The target is RelE, a bacterial addiction module toxin: MKKIVILPSFERSIRRFTSTEKDRLIITLEKFNDFLVTGRISSGLGFKKIRHDIYEFRIDIRLRVIVKDEDDALYMVLAGTHEDIKRYLKDFS

The starting binder is a nanobody, numbered sequentially along its chain rather than by an antibody scheme: EVQLVESGGGLVQAGESLRLSCAASGSVFDVWLMGWYRQPPGKQREGVAAILSSGSPLYAESVKGRFAISKANAKNTVYLQMNSLRPEDTAVYYCKVMTATATYWGQGTQVTVSS

Computed backbone of the complex, before any changes:
Amino acid sequence: MKKIVILPSFERSIRRFTSTEKDRLIITLEKFNDFLVTGRISSGLGFKKIRHDIYEFRIDIRLRVIVKDEDDALYMVLAGTHEDIKRYLKDFS
Amino acid sequence: EVQLVESGGGLVQAGESLRLSCAASGSVFDVWLMGWYRQPPGKQREGVAAILSSGSPLYAESVKGRFAISKANAKNTVYLQMNSLRPEDTAVYYCKVMTATATYWGQGTQVTVSS
């Protein structure tokens, strides 16, 4: 069972969230943790693979979280819009 | 078995402050999220504040600017500084600690704010 590591990129990405977006983020992080603990995906989480070792789940219709699955940990990489994620994926080699 | 123990609750007058603490009775490894929740009389439990293992705090709108969450990294201890307390802050306050394998809850501490 892998531990969760919060990357500085994730912290930077959520710094600009509004209070409402941060409230939704907390709820979503709890749903994700429940999925990790139980193996059950709650309604609306939208957990899916988008690249080799890269997954996303949804905060709302606009915002998502990117997770990178490595040997030693699940890395919380960033939270942002579809455009933010596309930018990340283009820079990722 | 790990137990979370809250302390610092009590009865105070509106406008006063309290500081809540939550500590684990045993070893908890790889904590990534810690938080405070509250259950007001006759209402459902609601989130108050959370802190990521990286140190980033998140707050419910109703407490932003009045409450401050913090942690002591070495001991998996989380604190909630509650300033400018209001009667509507009256609730049982619970701490929660999350790892990728388990969620731990405290037993709760009563906070009562009189007008």

The site spans the target's N-terminal strand and neighboring helices. Ile4, Ile6, Leu25, Ile26, Leu29 and Met76 offer hydrophobic surface, while Lys3, Glu11, Lys22, Glu30, Asn33 and Asp34 offer charges and hydrogen bonds. Nothing here has been assayed; all structures and effects on binding are model predictions. Each step is compared with the parent sequence, the best design up to that point.

We begin with W32Y/L58E. Binder Trp32, in CDR1, lies against target Ile4, Ile6 and Leu29 and hydrogen-bonds to Asn33, while binder Leu58, in CDR2, rests on target Lys22, Leu25 and Ile26. The predicted effect on binding is strongly unfavorable, and the parent stays. The variant cannot be placed reliably, so we can only infer that a smaller ring, a charge against hydrophobic surface, or both do the damage.

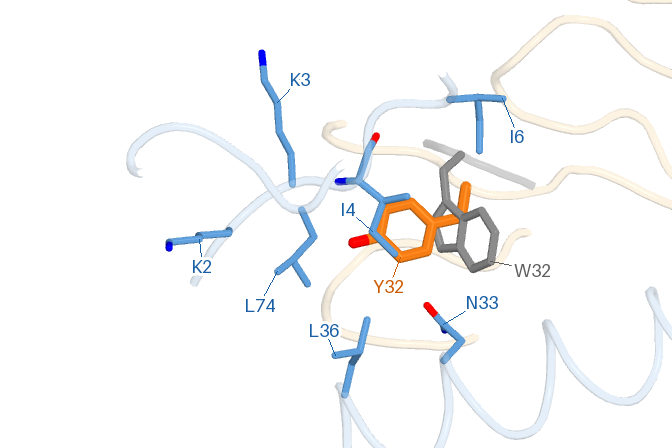
W32Y is laid onto the parent's pose, with the old side chain gray, the new one orange, and target residues including Ile4, Ile6 and Asn33 blue. Only one of the repeated predictions is pictured each time, with dashes for its possible hydrogen bonds; the discussion ignores those that don't recur across predictions.

Next is F29D/A100T. Binder Phe29 has no consistent partner, and Ala100, in CDR3, touches target Ile4. Modelled binding is about flat against the parent sequence, so neither change is kept. Thr100 hydrogen-bonds to the target's Lys2 backbone and meets Lys3, Ile4 and Leu36, but binder Trp32 loses target Ile6, perhaps cancelling the benefit.

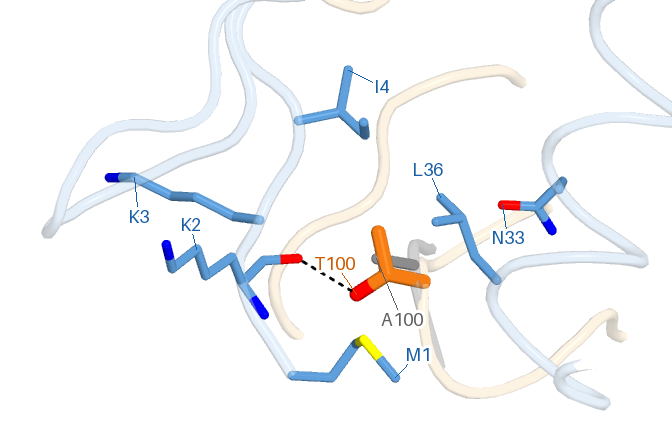
A100T is shown with target Lys2, Lys3, Ile4 and Leu36.

D30E/A102P alters binder Asp30, which sits against target Lys3, and binder Ala102, which grazes target Asn33 and Val37. Were the binder to take these on, we would expect a large loss of binding, so the parent stands. Glu30 still reaches Lys3, and Pro102 skims only Val37. The contacts explain little, though proline may restrict the CDR3 backbone.

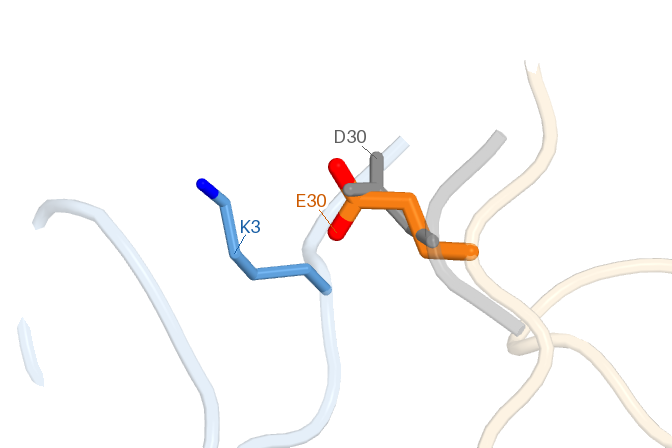
D30E is shown beside target Lys3.

D30Q/L58K replaces the same aspartate and the leucine over target Lys22, Leu25 and Ile26. The prediction is strongly unfavorable for binding, and the pair is dropped. No dependable pose emerges. With either charge at binder position 58 now appearing in a poor variant, that patch plausibly prefers a nonpolar partner.

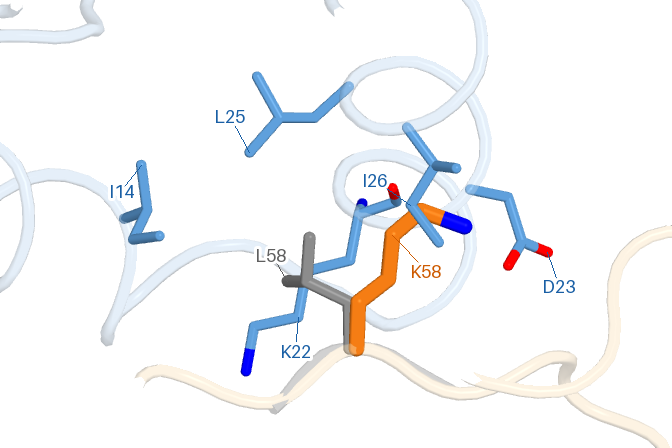
L58K is laid onto the parent's pose near target Lys22, Leu25 and Ile26.

In S54L/G55D, binder Ser54 starts out touching target Ile6 and hydrogen-bonding to Glu11, while binder Gly55 makes no lasting contact. Computed binding goes down against the parent, which is retained. Leu54 meets target Ile6, Pro8 and Glu11 without the hydrogen bond, and Asp55 brings a like charge near Glu11. Either could account for the loss.

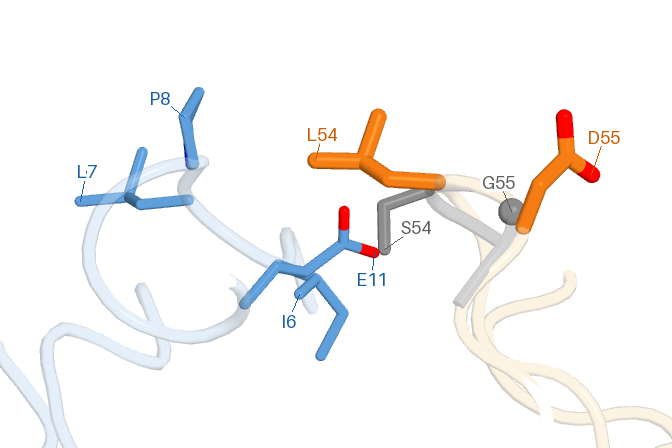
S54L/G55D is shown with target Ile6, Pro8 and Glu11.

L52N/T103Q changes binder Leu52, which contacts target Ile6 and Phe10, and binder Thr103, which just reaches target Asn33. Adopting them would leave predicted binding about unchanged, so they are set aside. Asn52 gives up Phe10 but hydrogen-bonds to target Glu11, and Gln103 bonds to target Asp34. Meanwhile binder Ser54 and Tyr37 lose their bonds to target Glu11 and Glu30, respectively, so this looks like an even trade.

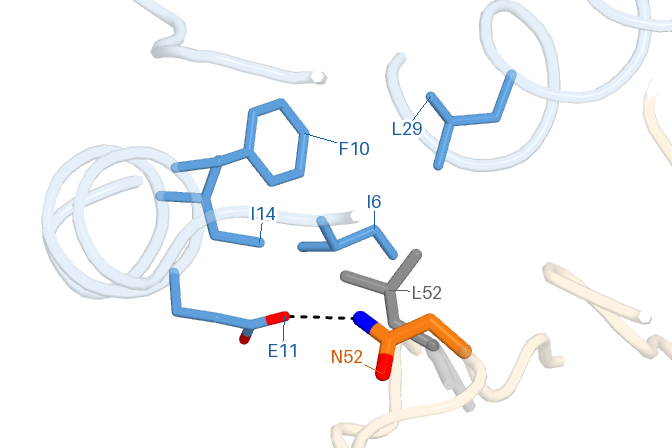
L52N is shown with target Ile6, Phe10 and Glu11.

S54Y/A100F puts aromatic rings in place of the binder serine bonded to target Glu11 and the alanine beside target Ile4. The modelled effect on binding is strongly unfavorable, and the parent remains. There is no trustworthy pose to inspect, but one or both positions may lack room for a ring.

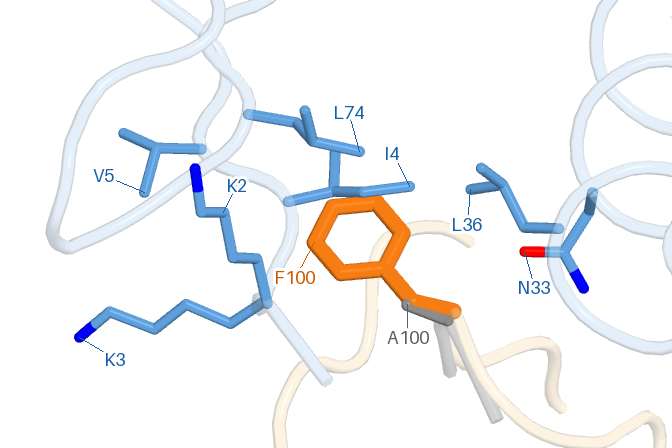
A100F is laid onto the parent's pose among target Lys2, Ile4, Asn33 and Leu36.

D30Y/T99Y replaces binder Asp30, next to target Lys3, and binder Thr99, whose backbone hydrogen-bonds to target Asn33. Predicted binding falls far below the parent's, and both changes are discarded. Tyr30 touches target Met1 and Lys3, and Tyr99 keeps the backbone bond. However, binder Trp32 loses target Ile6 and binder Thr101 loses target Met1, suggesting that the added bulk unsettles its neighbors.

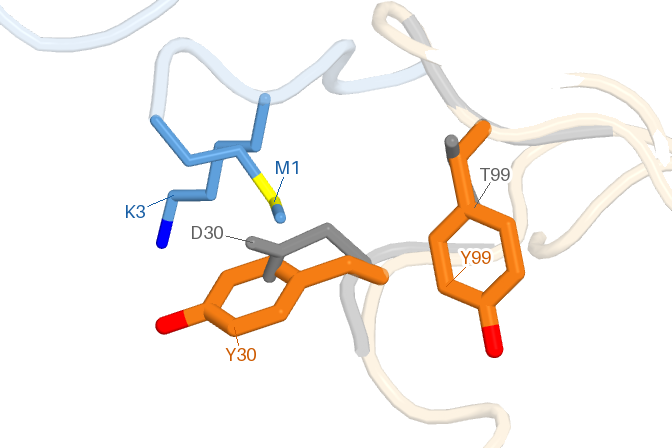
D30Y/T99Y is shown with target Met1 and Lys3.

F29E/A100T returns to the binder's unengaged Phe29 and the alanine on target Ile4. With these changes the binder would be expected to bind about as before, so the parent is kept. Glu29 finds no regular partner. Thr100 again bonds to the target's Lys2 backbone while binder Trp32 loses target Ile6, apparently the same exchange as earlier.

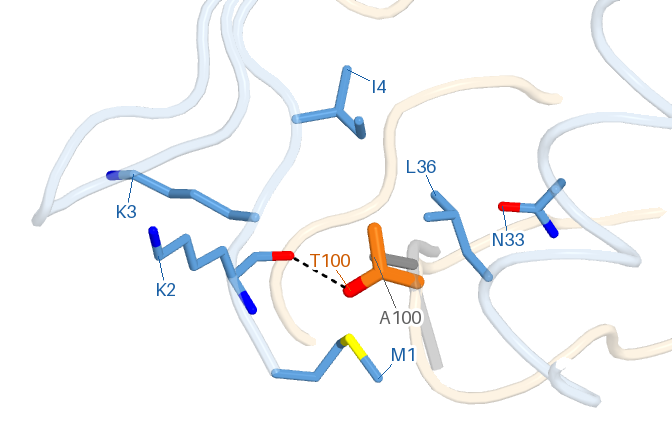
A100T is shown among target Lys2, Ile4, Asn33 and Leu36.

D30H/W32F changes the binder aspartate at target Lys3 and the tryptophan spanning target Ile4, Ile6, Leu29 and Asn33. The computed effect on binding is unfavorable, and neither change goes forward. His30 retains Lys3, and Phe32 keeps the hydrophobic partners but loses Asn33. Phenylalanine lacks the indole NH, so the missing hydrogen bond is a likely cost.

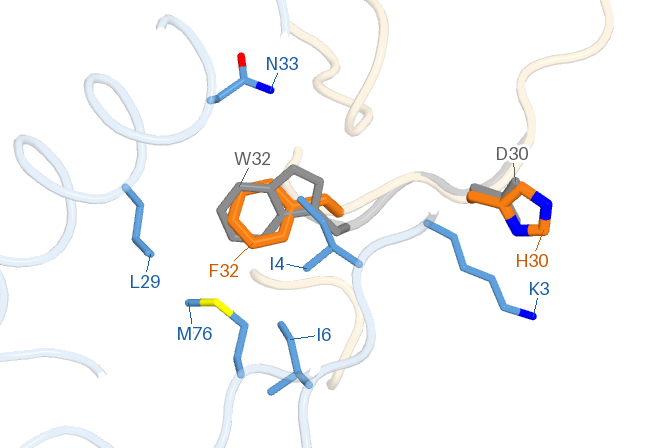
D30H/W32F is shown with target Lys3, Ile4, Ile6, Leu29 and Asn33.

L33D/L58D swaps binder Leu33, which brushes target Leu29, and binder Leu58, on target Lys22, Leu25 and Ile26. Modelled binding drops steeply against the parent, which stays. The complex has no reliable arrangement, probably because carboxylates would have to shed water against largely hydrophobic surface.

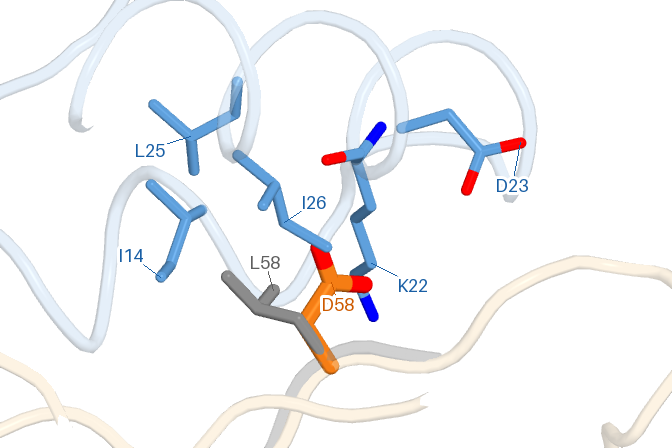
L58D is laid onto the parent's pose near target Lys22, Asp23, Leu25 and Ile26.

W32F/T103Q alters two binder neighbors of target Asn33, the tryptophan bonded to it and the threonine grazing it. Taking them on would bring a predicted loss of binding, so they are left behind. Phe32 contacts target Ile4, Ile6, Leu29 and Met76, and Gln103 hydrogen-bonds to target Asn33 and Asp34. Bonds supplied from elsewhere seem unable to make up for the indole.

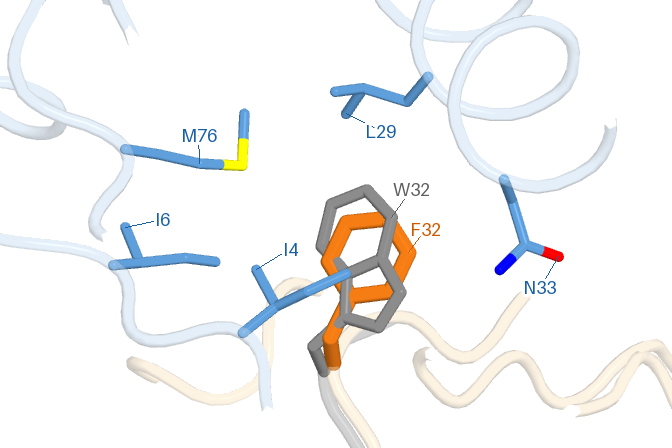
W32F is shown with target Ile4, Ile6, Leu29, Asn33 and Met76.

W32D/S53M replaces that tryptophan along with binder Ser53, which lightly touches target Ile6. The prediction for binding is strongly unfavorable, and the parent holds. The nanobody docks differently, with Asp32 hydrogen-bonded to target Ser9 and salt-bridged to Arg12, and Met53 skimming target Pro8. Losing the large ring probably removes an anchor of the original pose.

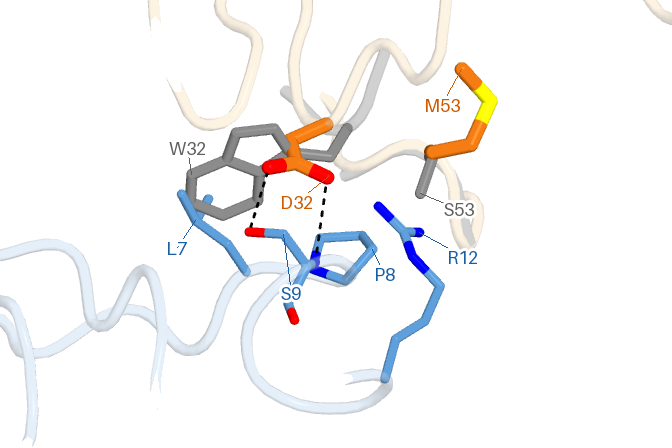
W32D/S53M is shown near target Pro8, Ser9 and Arg12, with the parent laid onto the variant's pose.

D30N/S56T changes binder Asp30, at target Lys3, and binder Ser56, which hydrogen-bonds to target Glu11. Computed binding is roughly level with the parent, so neither is adopted. Asn30 keeps Lys3, while Thr56 only grazes target Glu11 and Ile14. Neither the aspartate's charge nor this serine's bond appears essential.

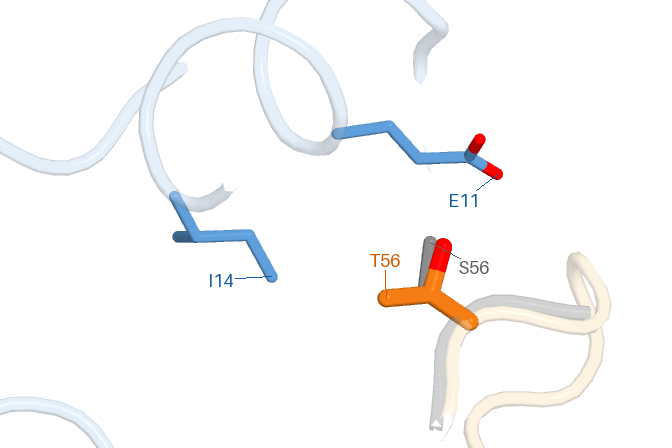
S56T is shown with target Glu11 and Ile14.

L33M/S54T changes the binder leucine that brushes target Leu29 and the serine at target Ile6 and Glu11. Were the binder to take on both, predicted binding would improve, and this becomes the parent sequence. Met33 settles against target Ile26 and Leu29, while Thr54 preserves the serine's contacts and hydrogen bond. The longer, flexible methionine plausibly fills space that leucine leaves open.

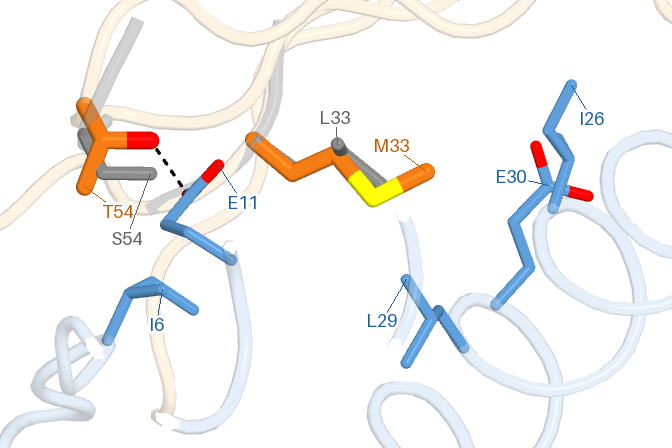
L33M/S54T is shown with target Ile6, Glu11, Ile26 and Leu29.

F29E/T103G acts on this new parent, where binder Phe29 still has no steady partner and Thr103 hydrogen-bonds to target Asn33. The modelled effect on binding is favorable, and both changes join the parent sequence. Glu29 stays unengaged, and Gly103 only skims target Asn33 and Val37. Binder Trp32 gains target Met76, binder Glu61 rests against target Ser19, and binder Tyr37 gains target Ile26 while losing its bond to Glu30. Since F29E/A100T made little difference, I suspect that glycine lets the interface settle, though no variant isolates it.

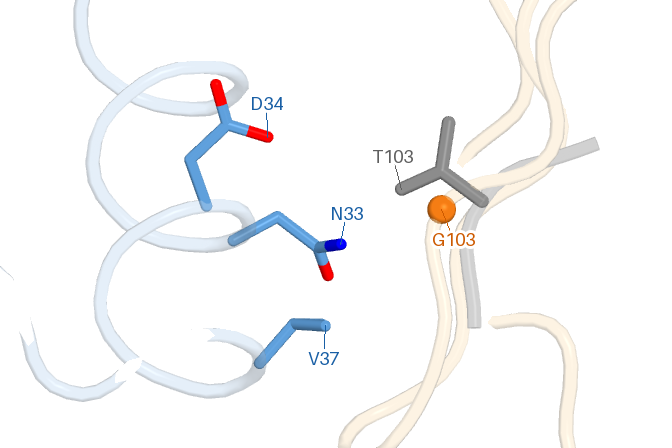
T103G is shown with target Asn33, Asp34 and Val37.

A50V/A102S enlarges binder Ala50, on target Ile26, and binder Ala102, whose backbone now hydrogen-bonds to target Asn33. Predicted binding is about flat against the parent, which is retained. Both contacts persist and binder Leu58 adds target Ile14, so modest extra bulk seems tolerated without reward.

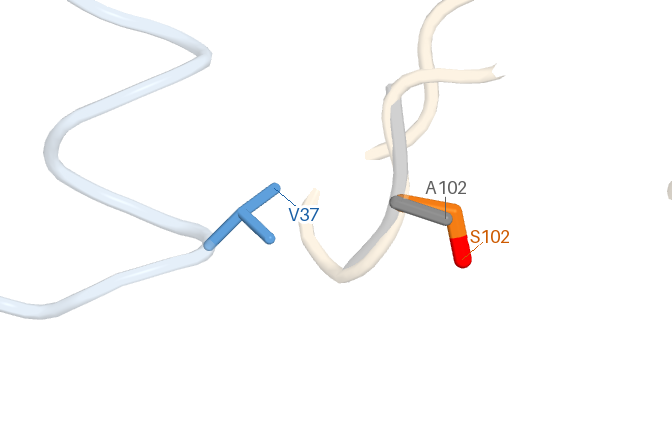
A102S is shown beside target Val37.

D30S/Y59V shrinks binder Asp30, on target Lys3, and binder Tyr59, which lightly contacts target Ser19, Lys22, Asp23 and Ile26. Taking these on would make little difference to expected binding, so the parent stands. Ser30 only grazes Lys3, and Val59 keeps faint contact with all but Ser19, suggesting that these interactions are peripheral.

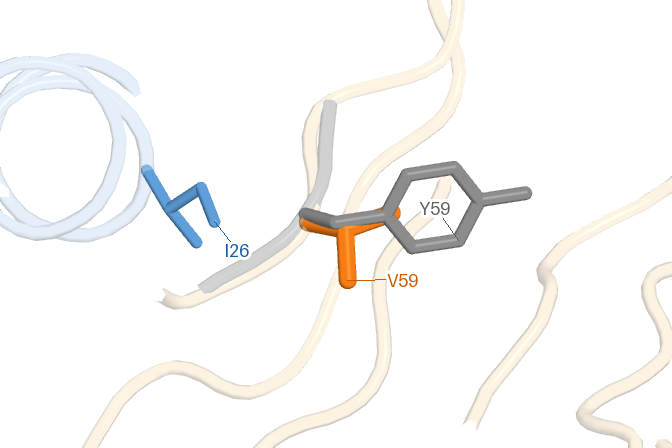
Y59V is shown beside target Ile26.

T54S/T101R changes binder Thr54, at target Ile6 and Glu11, and binder Thr101, against target Met1. The computed effect on binding is essentially null, and the parent is kept. Ser54 loses Ile6 but holds the Glu11 bond, and Arg101 still meets Met1. This hints that the hydroxyl matters more than the methyl, and that binder Met33 supplies much of the gain from L33M/S54T, although the paired change leaves that uncertain.

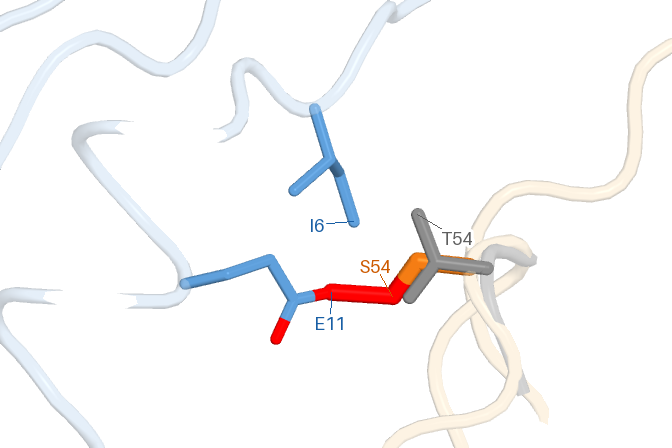
T54S is shown with target Ile6 and Glu11.

The best design overall carries F29E/L33M/S54T/T103G and is predicted, with a confidently modelled interface, to bind far better than the start: EVQLVESGGGLVQAGESLRLSCAASGSVEDVWMMGWYRQPPGKQREGVAAILSTGSPLYAESVKGRFAISKANAKNTVYLQMNSLRPEDTAVYYCKVMTATAGYWGQGTQVTVSS

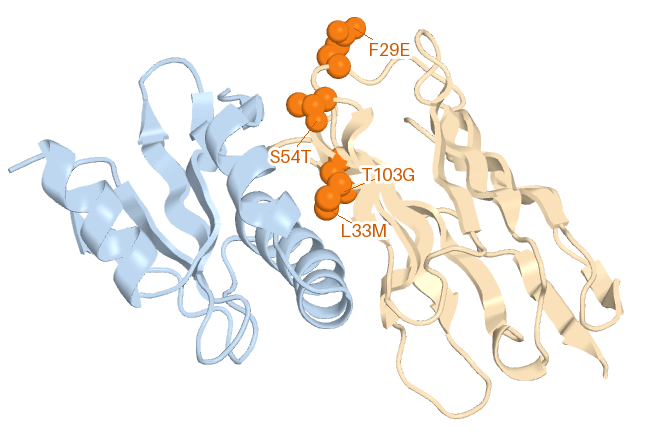
The whole final complex shows the target in pale blue and the binder in pale orange, with F29E/L33M/S54T/T103G as orange spheres.

The predictions favor a binder that covers the target's hydrophobic surface while satisfying the polar residues beside it, with the caveat that every change comes paired with another. In CDR1, that means tryptophan at 32, spanning target Ile4, Ile6, Leu29 and Met76 and bonding to Asn33, and methionine at 33 against target Leu29. In CDR2, they favor a small hydroxyl side chain at 54 for target Glu11, and leucine at 58 over target Leu25 and Ile26. In CDR3, the preferred design has glycine at 103, Lys96 salt-bridged to target Glu30 and Asp34, and a backbone bond from binder Ala102 to target Asn33. Binder Tyr37, Met98 and Trp105 also lie against target Glu30, though like Lys96 they are never varied.

The changes to avoid, judging by the predicted losses, are replacement of binder Trp32, charge at 33 or 58, and bulk at 54. Proline at 102 and aromatic rings at 30, 99 or 100 are also suspect. Extra hydrogen bonds bring no predicted gain in the variants that give up existing contacts along the way.